# A nanobody against a putative efflux pump regulator

The target is a putative transcription regulator from a multidrug efflux pump cluster of Caballeronia sordidicola, possibly just one domain of it. The site spans helices, strands and loops, with a hydrophobic patch bordered by charged side chains.

Target sequence: MTVASPAYIERQGEPANLDDLRQHVAVQYFSNRTGRVKDMNFVVDRISTTVKMQGTLAVNDAETYVMCGVQGAGIIQAPQFMLLPHLRSGTLVEVLPQWKTRPIP

Starting nanobody: QVQLQESGGGLVQAGGSLRLSCAASGSISRFDALGWYRQAPGKQRELVAVIVRRGDRYADSVKGRFTISRDNAKNTVYLQMDSLRPEDTAVYYCNAYDFSDDAAEYWGQGTQVTVSS

Co-folded model of the target and the binder:
């Protein structure tokens, strides 16, 4: 699921569609194993679509990635189980709910 | 390619305990999350418990009764299930998740847990 903090949304607005992401900032995840930044992924009309976003911060740890999102550093994308405490507390909220991520098999 | 195999399921009376094991064919330390899911007949698969790098998380229905753990040296994930209830009856699946590899999730074939009243 794609999420942002309330503080991020207050500063930058909520994206209304995938095109709006060009004007938004992501926290980037950098894989040490592949040497690549992970792109955001969405399923559009049953087709997996990647979106490249700008970001000023890159991290290589999944827990740090989530906490940067909580701190309002950018939009993040992660499985719900990684986000669950923050969804429950309201420190992260879903954005782009009409554009789902790739489902878990 | 890492393969996962569950074991330890069976028939148990309500209030009893079971310990599930998930043996991996390779290192489990590389994964960002290790977890247990379950699927009861006619229901969707649901998260039971997950280990992330910084702690454990549980479904509300099992919190305080189930304990997830891992042994990196044995490449094994465990689920200790105490105070079992008939509603815990399901096929239990082990899962490993690599955040950096969007296309790959690793699932076992499942082990049946049946709790009789």
């Amino acid at each position: 699921m794609t999420v942002a903090s309330p503080a991020y949304i207050e500063r930058q607005g909520e994206p209304a569609n995938l095109d709006d992401l060009r004007q938004h900032v992501a926290v980037q995840y950098f894989s040490n194993r592949t040497g690549r930044v992970k792109d955001m992924n969405f399923v559009v009309d049953r087709i997996s679509t990647t979106v490249k976003m700008q970001g000023t911060l890159a991290v290589n740890d999944a827990e740090t990635y989530v906490m940067c999102g909580v701190q309002g550093a950018g939009i993040i994308q992660a499985p719900q189980f990684m986000l669950l405490p923050h969804l429950r507390s309201g420190t992260l909220v879903e954005v782009l709910p009409q554009w789902k991520t790739r489902p878990i098999p | 390619q890492v393969q996962l195999q569950e074991s330890g399921g069976g028939l148990v009376q309500a209030g009893g305990s079971l310990r599930l094991s998930c043996a991996a064919s390779g290192s489990i330390s590389r994964f960002d999350a290790l977890g247990w899911y379950r699927q009861a007949p006619g229901k969707q698969r649901e998260l039971v418990a997950v280990i992330v790098r910084r702690g454990d998380r549980y479904a509300d229905s099992v919190k305080g009764r189930f304990t997830i753990s891992r042994d990196n040296a044995k490449n094994t994930v465990y689920l200790q299930m105490d105070s079992l209830r008939p509603e815990d009856t399901a096929v239990y699946y082990c899962n490993a998740y690599d955040f950096s590899d969007d296309a790959a999730e690793y699932w076992g074939q499942g082990t049946q847990v049946t709790v009789s009243s």

Numbering runs sequentially along each chain, with no antibody scheme. Every structure here is modelled, and every effect rests on a computed assessment of the interface, not on a measurement.

At the start, the binder's A33, V50, V52 and Y97 surround the target's F81, while F99 of CDR3 lies among the target's Y29, K38, A62, Y65, A78, P79 and M82.

## CDR2 and the R88 edge

Binding after V52R, Y58D and D98L together is predicted to be far better than that of the starting design. In CDR2, V52 merely rests on the target's F81, whereas R52 hydrogen-bonds to its backbone and reaches M82 and P85. Y58 only grazes the target's R88, but D58 forms a salt bridge with it and packs against L84. In CDR3, L98 gives up the aspartate's bridge to the target's R33. The pose also shifts, so credit cannot yet be divided. This mutant becomes the current lead.

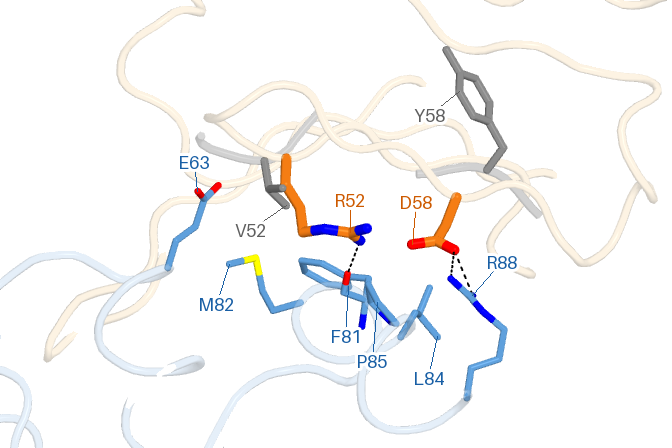
V52R and Y58D near the target's E63, F81 and R88, with old side chains gray, new ones orange and target residues blue. Throughout, dashed lines are the polar contacts of just the one model drawn; only those that persist from model to model count as bonds in the text.

Next, D58N versus the current lead: the mutant is expected to bind far more weakly. Asparagine is about the same size but neutral, and it loses both the bridge to the target's R88 and firm contact with L84. That suggests the charge matters.

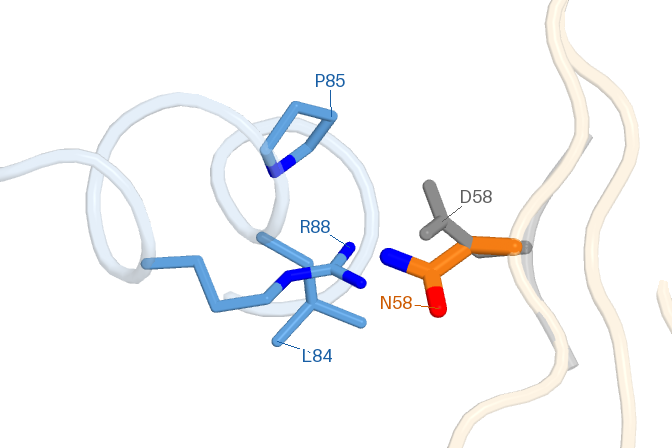
D58N beside the target's L84, P85 and R88.

## CDR3 and the F81 patch

Here is what S100G does in the model: it raises affinity. The serine's hydrogen bond to the target's R33 goes, and glycine itself makes little contact. However, the binder's L98 now packs on R33, and the F99 backbone hydrogen-bonds to it. Glycine's flexibility may let the loop settle better. The mutation joins the current lead.

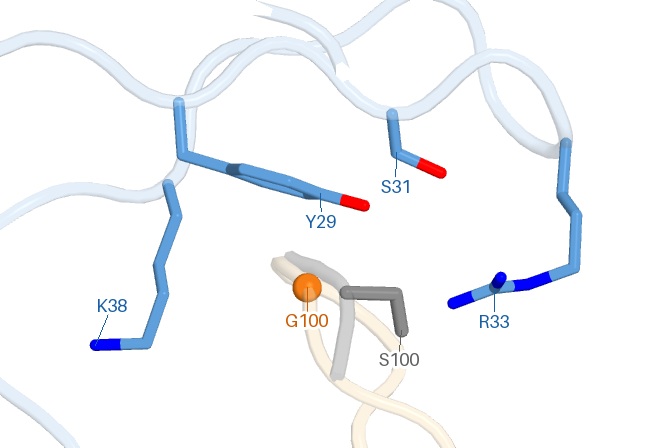
S100G near the target's Y29, R33 and K38.

Combining A33Y, V50W and D102L gives a predicted loss of affinity. In CDR1, Y33 extends alanine's contact with the target's F81 to A62 and M82. W50 finds no steady partner, and L102 drops the bridge to the target's R33. CDR2 also loses backbone hydrogen bonds involving the target's F81 and E63, perhaps displaced by the added bulk.

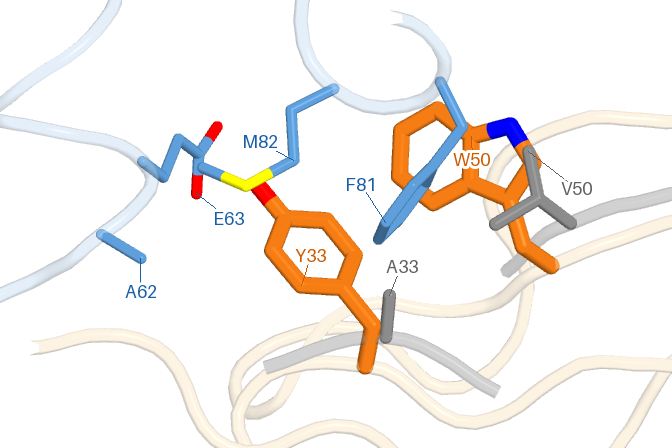
A33Y and V50W near the target's A62, F81 and M82.

Predicted binding after R57Y is on par with the current lead. This CDR2 arginine has no steady contact, while tyrosine lies against the target's F81, L84 and P85 and hydrogen-bonds to the F81 backbone. The binder's R52 loses its own bond to that backbone, so this looks like an even trade. The lead keeps R57.

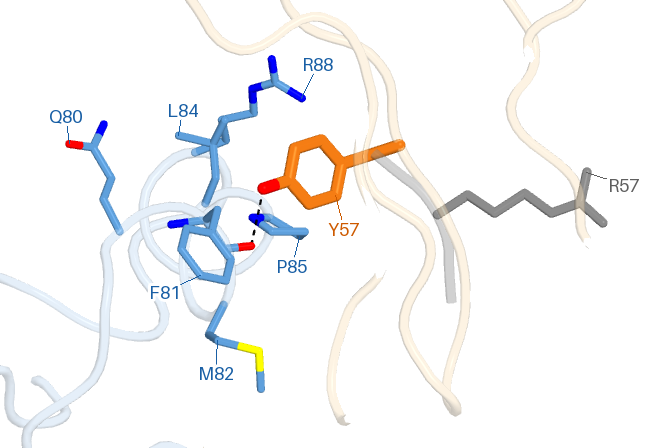
R57Y near the target's F81, L84 and P85, with the old binder laid onto the new pose.

D102L alone versus the current lead: the two are modelled to bind about equally. Leucine still packs on the target's T34, and a backbone hydrogen bond to R33 replaces the salt bridge. That bridge seems dispensable, though D102 stays.

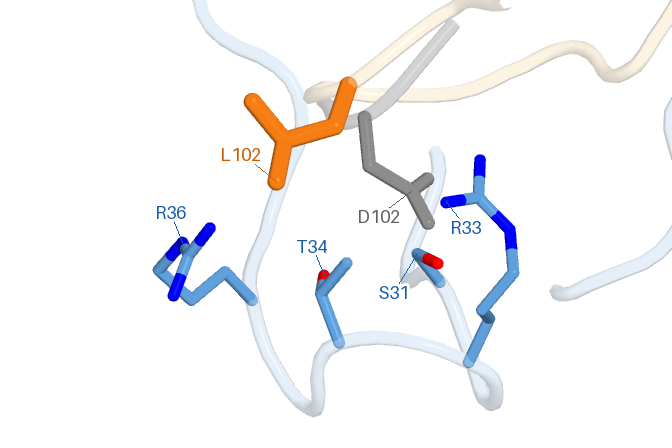
D102L beside the target's R33 and T34.

## The two loops across the site

Together, D58L, F99M and G100P sharply lower predicted affinity. The mutant has no reliable pose, so there are no new contacts to read. It removes the charge facing the target's R88, the ring lying among Y29, Y65 and P79, and the flexible glycine. Any of these could be responsible.

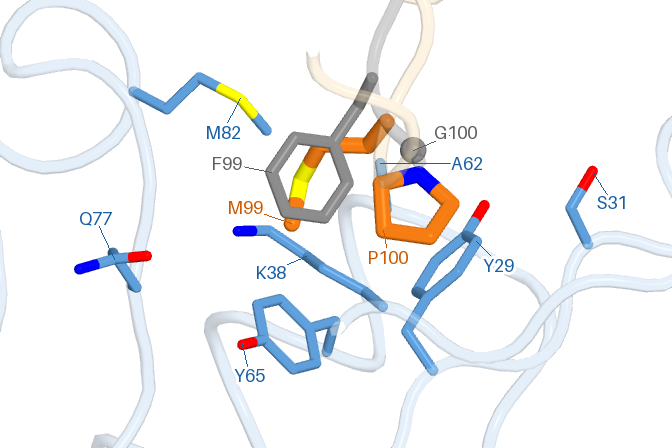
F99M and G100P near the target's Y29, K38 and Y65.

The reversion R52V brings a predicted loss of affinity. Arginine packs on the target's E63 and bonds to the F81 backbone, whereas valine scarcely reaches F81. The binder's R53 and R54 also lose their backbone hydrogen bonds to E63, although R53 gains a salt bridge there. The long side chain probably helps seat all of CDR2.

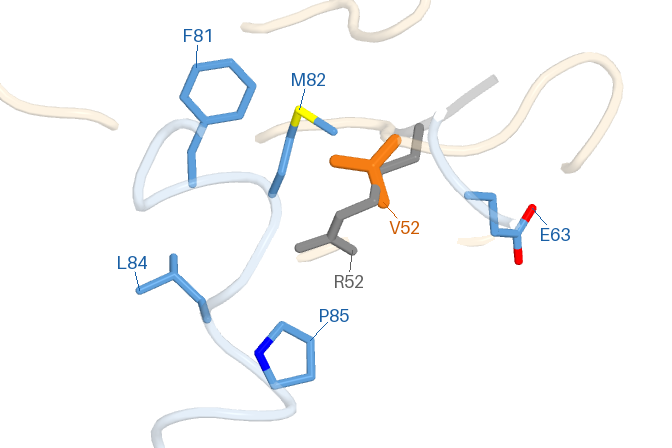
R52V near the target's E63, F81 and M82.

Binding after D32E, Y97D and E105L is predicted to be far worse than that of the current lead, and the model cannot place the mutant confidently. In the lead, D32 touches the target's A62, E105 touches I104, and Y97 covers P79, F81 and I104. A carboxylate on that hydrophobic surface is a plausible culprit, but it is not tested alone.

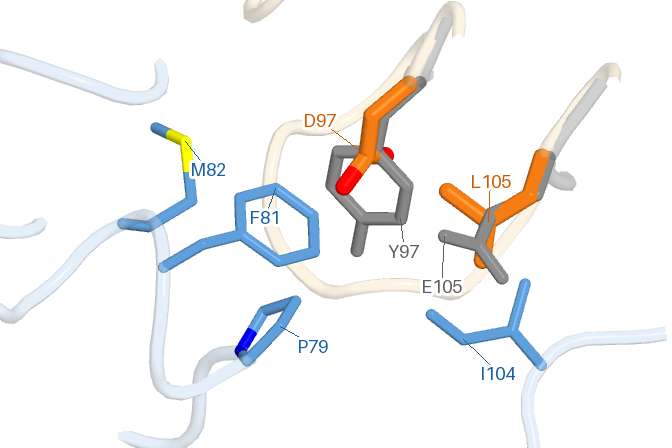
E105L and Y97D near the target's P79, F81 and I104, with the mutant laid onto the earlier design's pose.

A33Y by itself versus the current lead: expected binding is about the same. The ring adds contacts with the target's A62 and M82, but the binder's R52 and R53 lose their hydrogen bonds to F81 and E63. Gains and losses apparently cancel, and A33 stays.

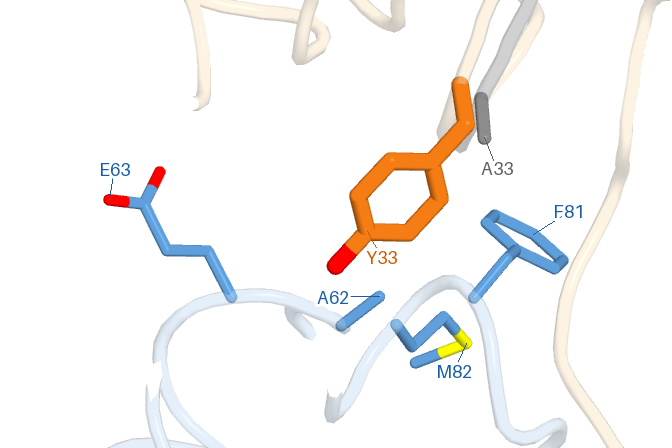
A33Y beside the target's A62, F81 and M82.

## CDR3 from Y29 to I104 of the target

Y97W, F99D and E105D together greatly reduce computed affinity. W97 still covers the target's P79 and F81, and D105 leaves I104 to pair with the target's R102. D99 trades the phenylalanine's broad packing for a hydrogen bond to the target's Y29, and the pose shifts. Losing that ring is the likeliest cause, though the three mutations are not separated.

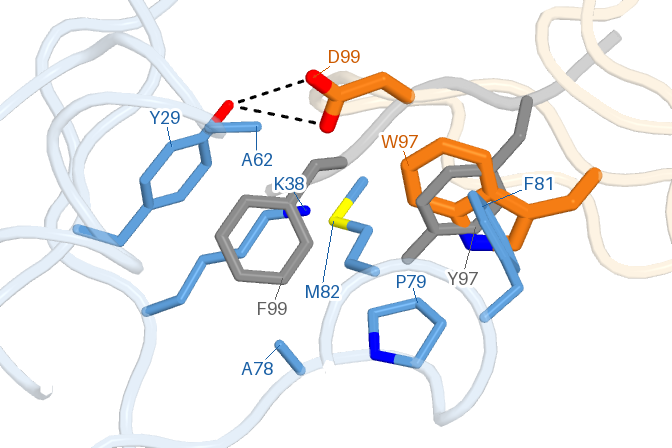
F99D and Y97W near the target's Y29, P79 and F81.

The mutant with L98D, G100S and E105D shows a large predicted loss. D98 makes no steady contact where leucine packed on the target's R33. S100 rests on Y29, but the F99 backbone loses its bond to R33, and the shorter D105 hardly reaches the target's I104. This fits the earlier preference for G100, without showing what L98 contributes alone.

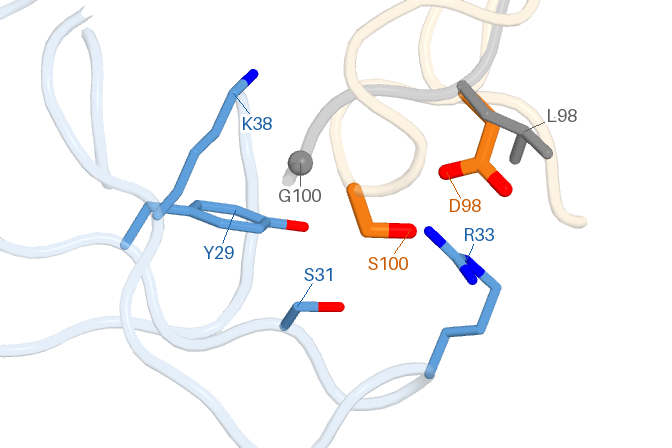
G100S and L98D near the target's Y29, R33 and K38.

Binding after A33E, F99I and E105I is predicted to be far worse than that of the current lead, with no dependable pose. The mutations put a charge where alanine met the target's F81, swap a flat ring for a branched side chain, and alter the contact with I104. Their shares of the damage are unknown.

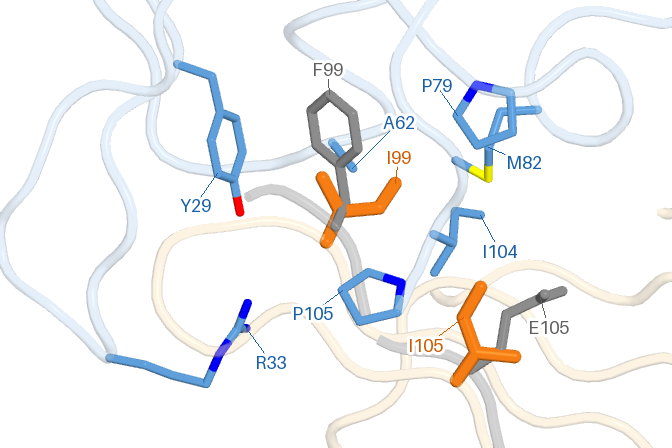
F99I and E105I near the target's Y29, P79 and I104, with the mutant laid onto the earlier design's pose.

Now Y97K versus the current lead: the mutant is predicted to bind far more weakly. This one mutation is enough to leave the pose uncertain. The target's P79, F81 and I104 appear to need a broad ring against them, which a flexible, charged lysine cannot supply.

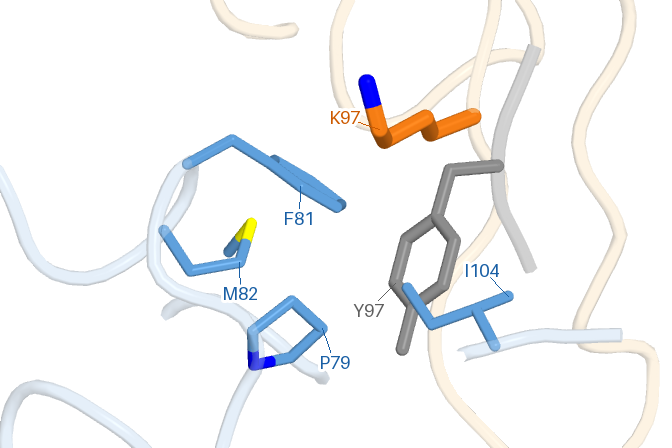
Y97K near the target's P79, F81 and I104.

In the model, D102M leaves affinity essentially unchanged. Like leucine, methionine keeps the contact with the target's T34 and exchanges the R33 salt bridge for a backbone hydrogen bond. The position looks tolerant, and the lead again keeps D102.

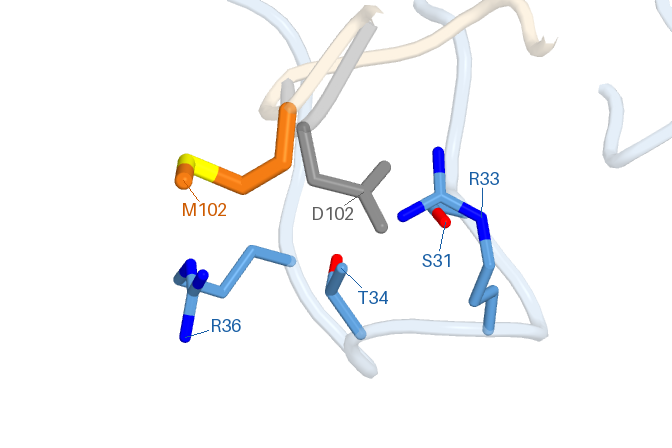
D102M beside the target's R33 and T34.

## Around the target's F81 and P85

A33F gives a predicted loss of affinity. Phenylalanine reaches the target's A62, F81 and M82, as tyrosine did, and costs CDR2 the same hydrogen bonds. The contacts do not explain why it fares worse than tyrosine.

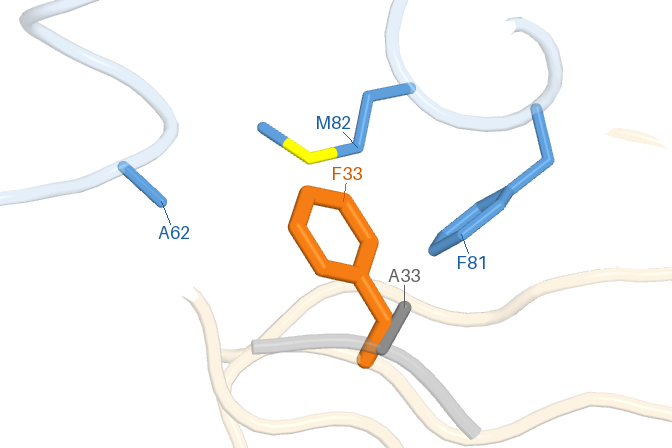
A33F beside the target's A62, F81 and M82.

Binding after A33Y, V50W and R57Y is predicted to be better than that of the current lead. Y33 packs on the target's F81 and M82. Where valine barely reached F81, W50 hydrogen-bonds to its backbone and packs on P85. The previously idle position 57 now lies along L84, P85 and R88, hydrogen-bonding to R88. The binder's R52 gives up the F81 backbone and forms a salt bridge with E63.

A33Y and R57Y were each neutral alone, and A33Y with V50W lost ground alongside D102L. The three rings may therefore work as a set, although V50W is never tested alone. All three are kept.

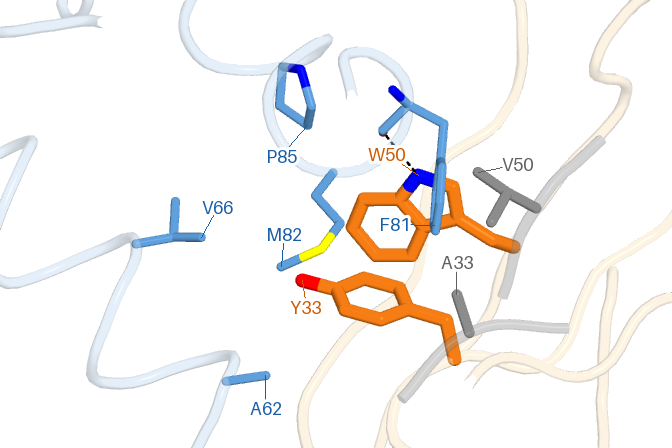
A33Y and V50W near the target's F81, M82 and P85.

## The assembled interface

This last mutant is the best overall, with a confidently modelled interface and far better predicted binding than the start. It carries A33Y, V50W, V52R, R57Y, Y58D, D98L and S100G.

Final nanobody: QVQLQESGGGLVQAGGSLRLSCAASGSISRFDYLGWYRQAPGKQRELVAWIRRRGDYDADSVKGRFTISRDNAKNTVYLQMDSLRPEDTAVYYCNAYLFGDDAAEYWGQGTQVTVSS

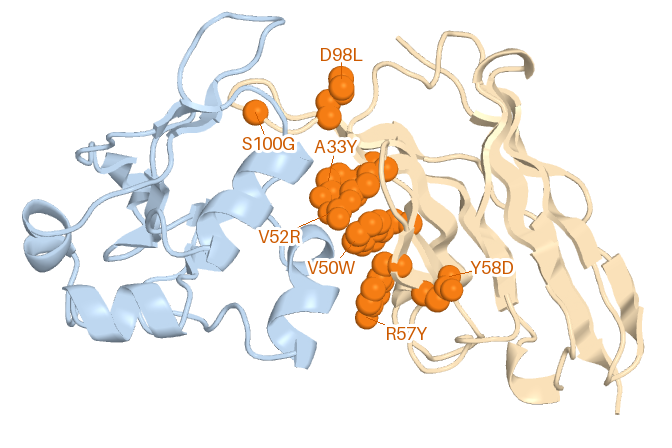
The whole final complex, with the target pale blue, the binder pale orange and side chains that differ from the start as orange spheres.

The predictions favor aromatic cover for the target's hydrophobic patch: the binder's Y97 on P79, F81 and I104, F99 among Y29, Y65 and M82, and Y33, W50 and Y57 together along F81 to R88. Every mutant replacing F99 fares far worse, though each carries other mutations too.

At the edges, they favor a long, basic R52 facing the target's E63 and acidic side chains near R88. D58 is preferred to asparagine, although it is the binder's D60 that bridges R88 in the final model. CDR3 does best with a flexible G100 near L98, while position 102 accepts aspartate, leucine or methionine.

The changes to avoid, by these predictions, are a charge at binder position 97 or 99, neutralizing D58, shortening R52 to valine, and a lone phenylalanine at binder position 33.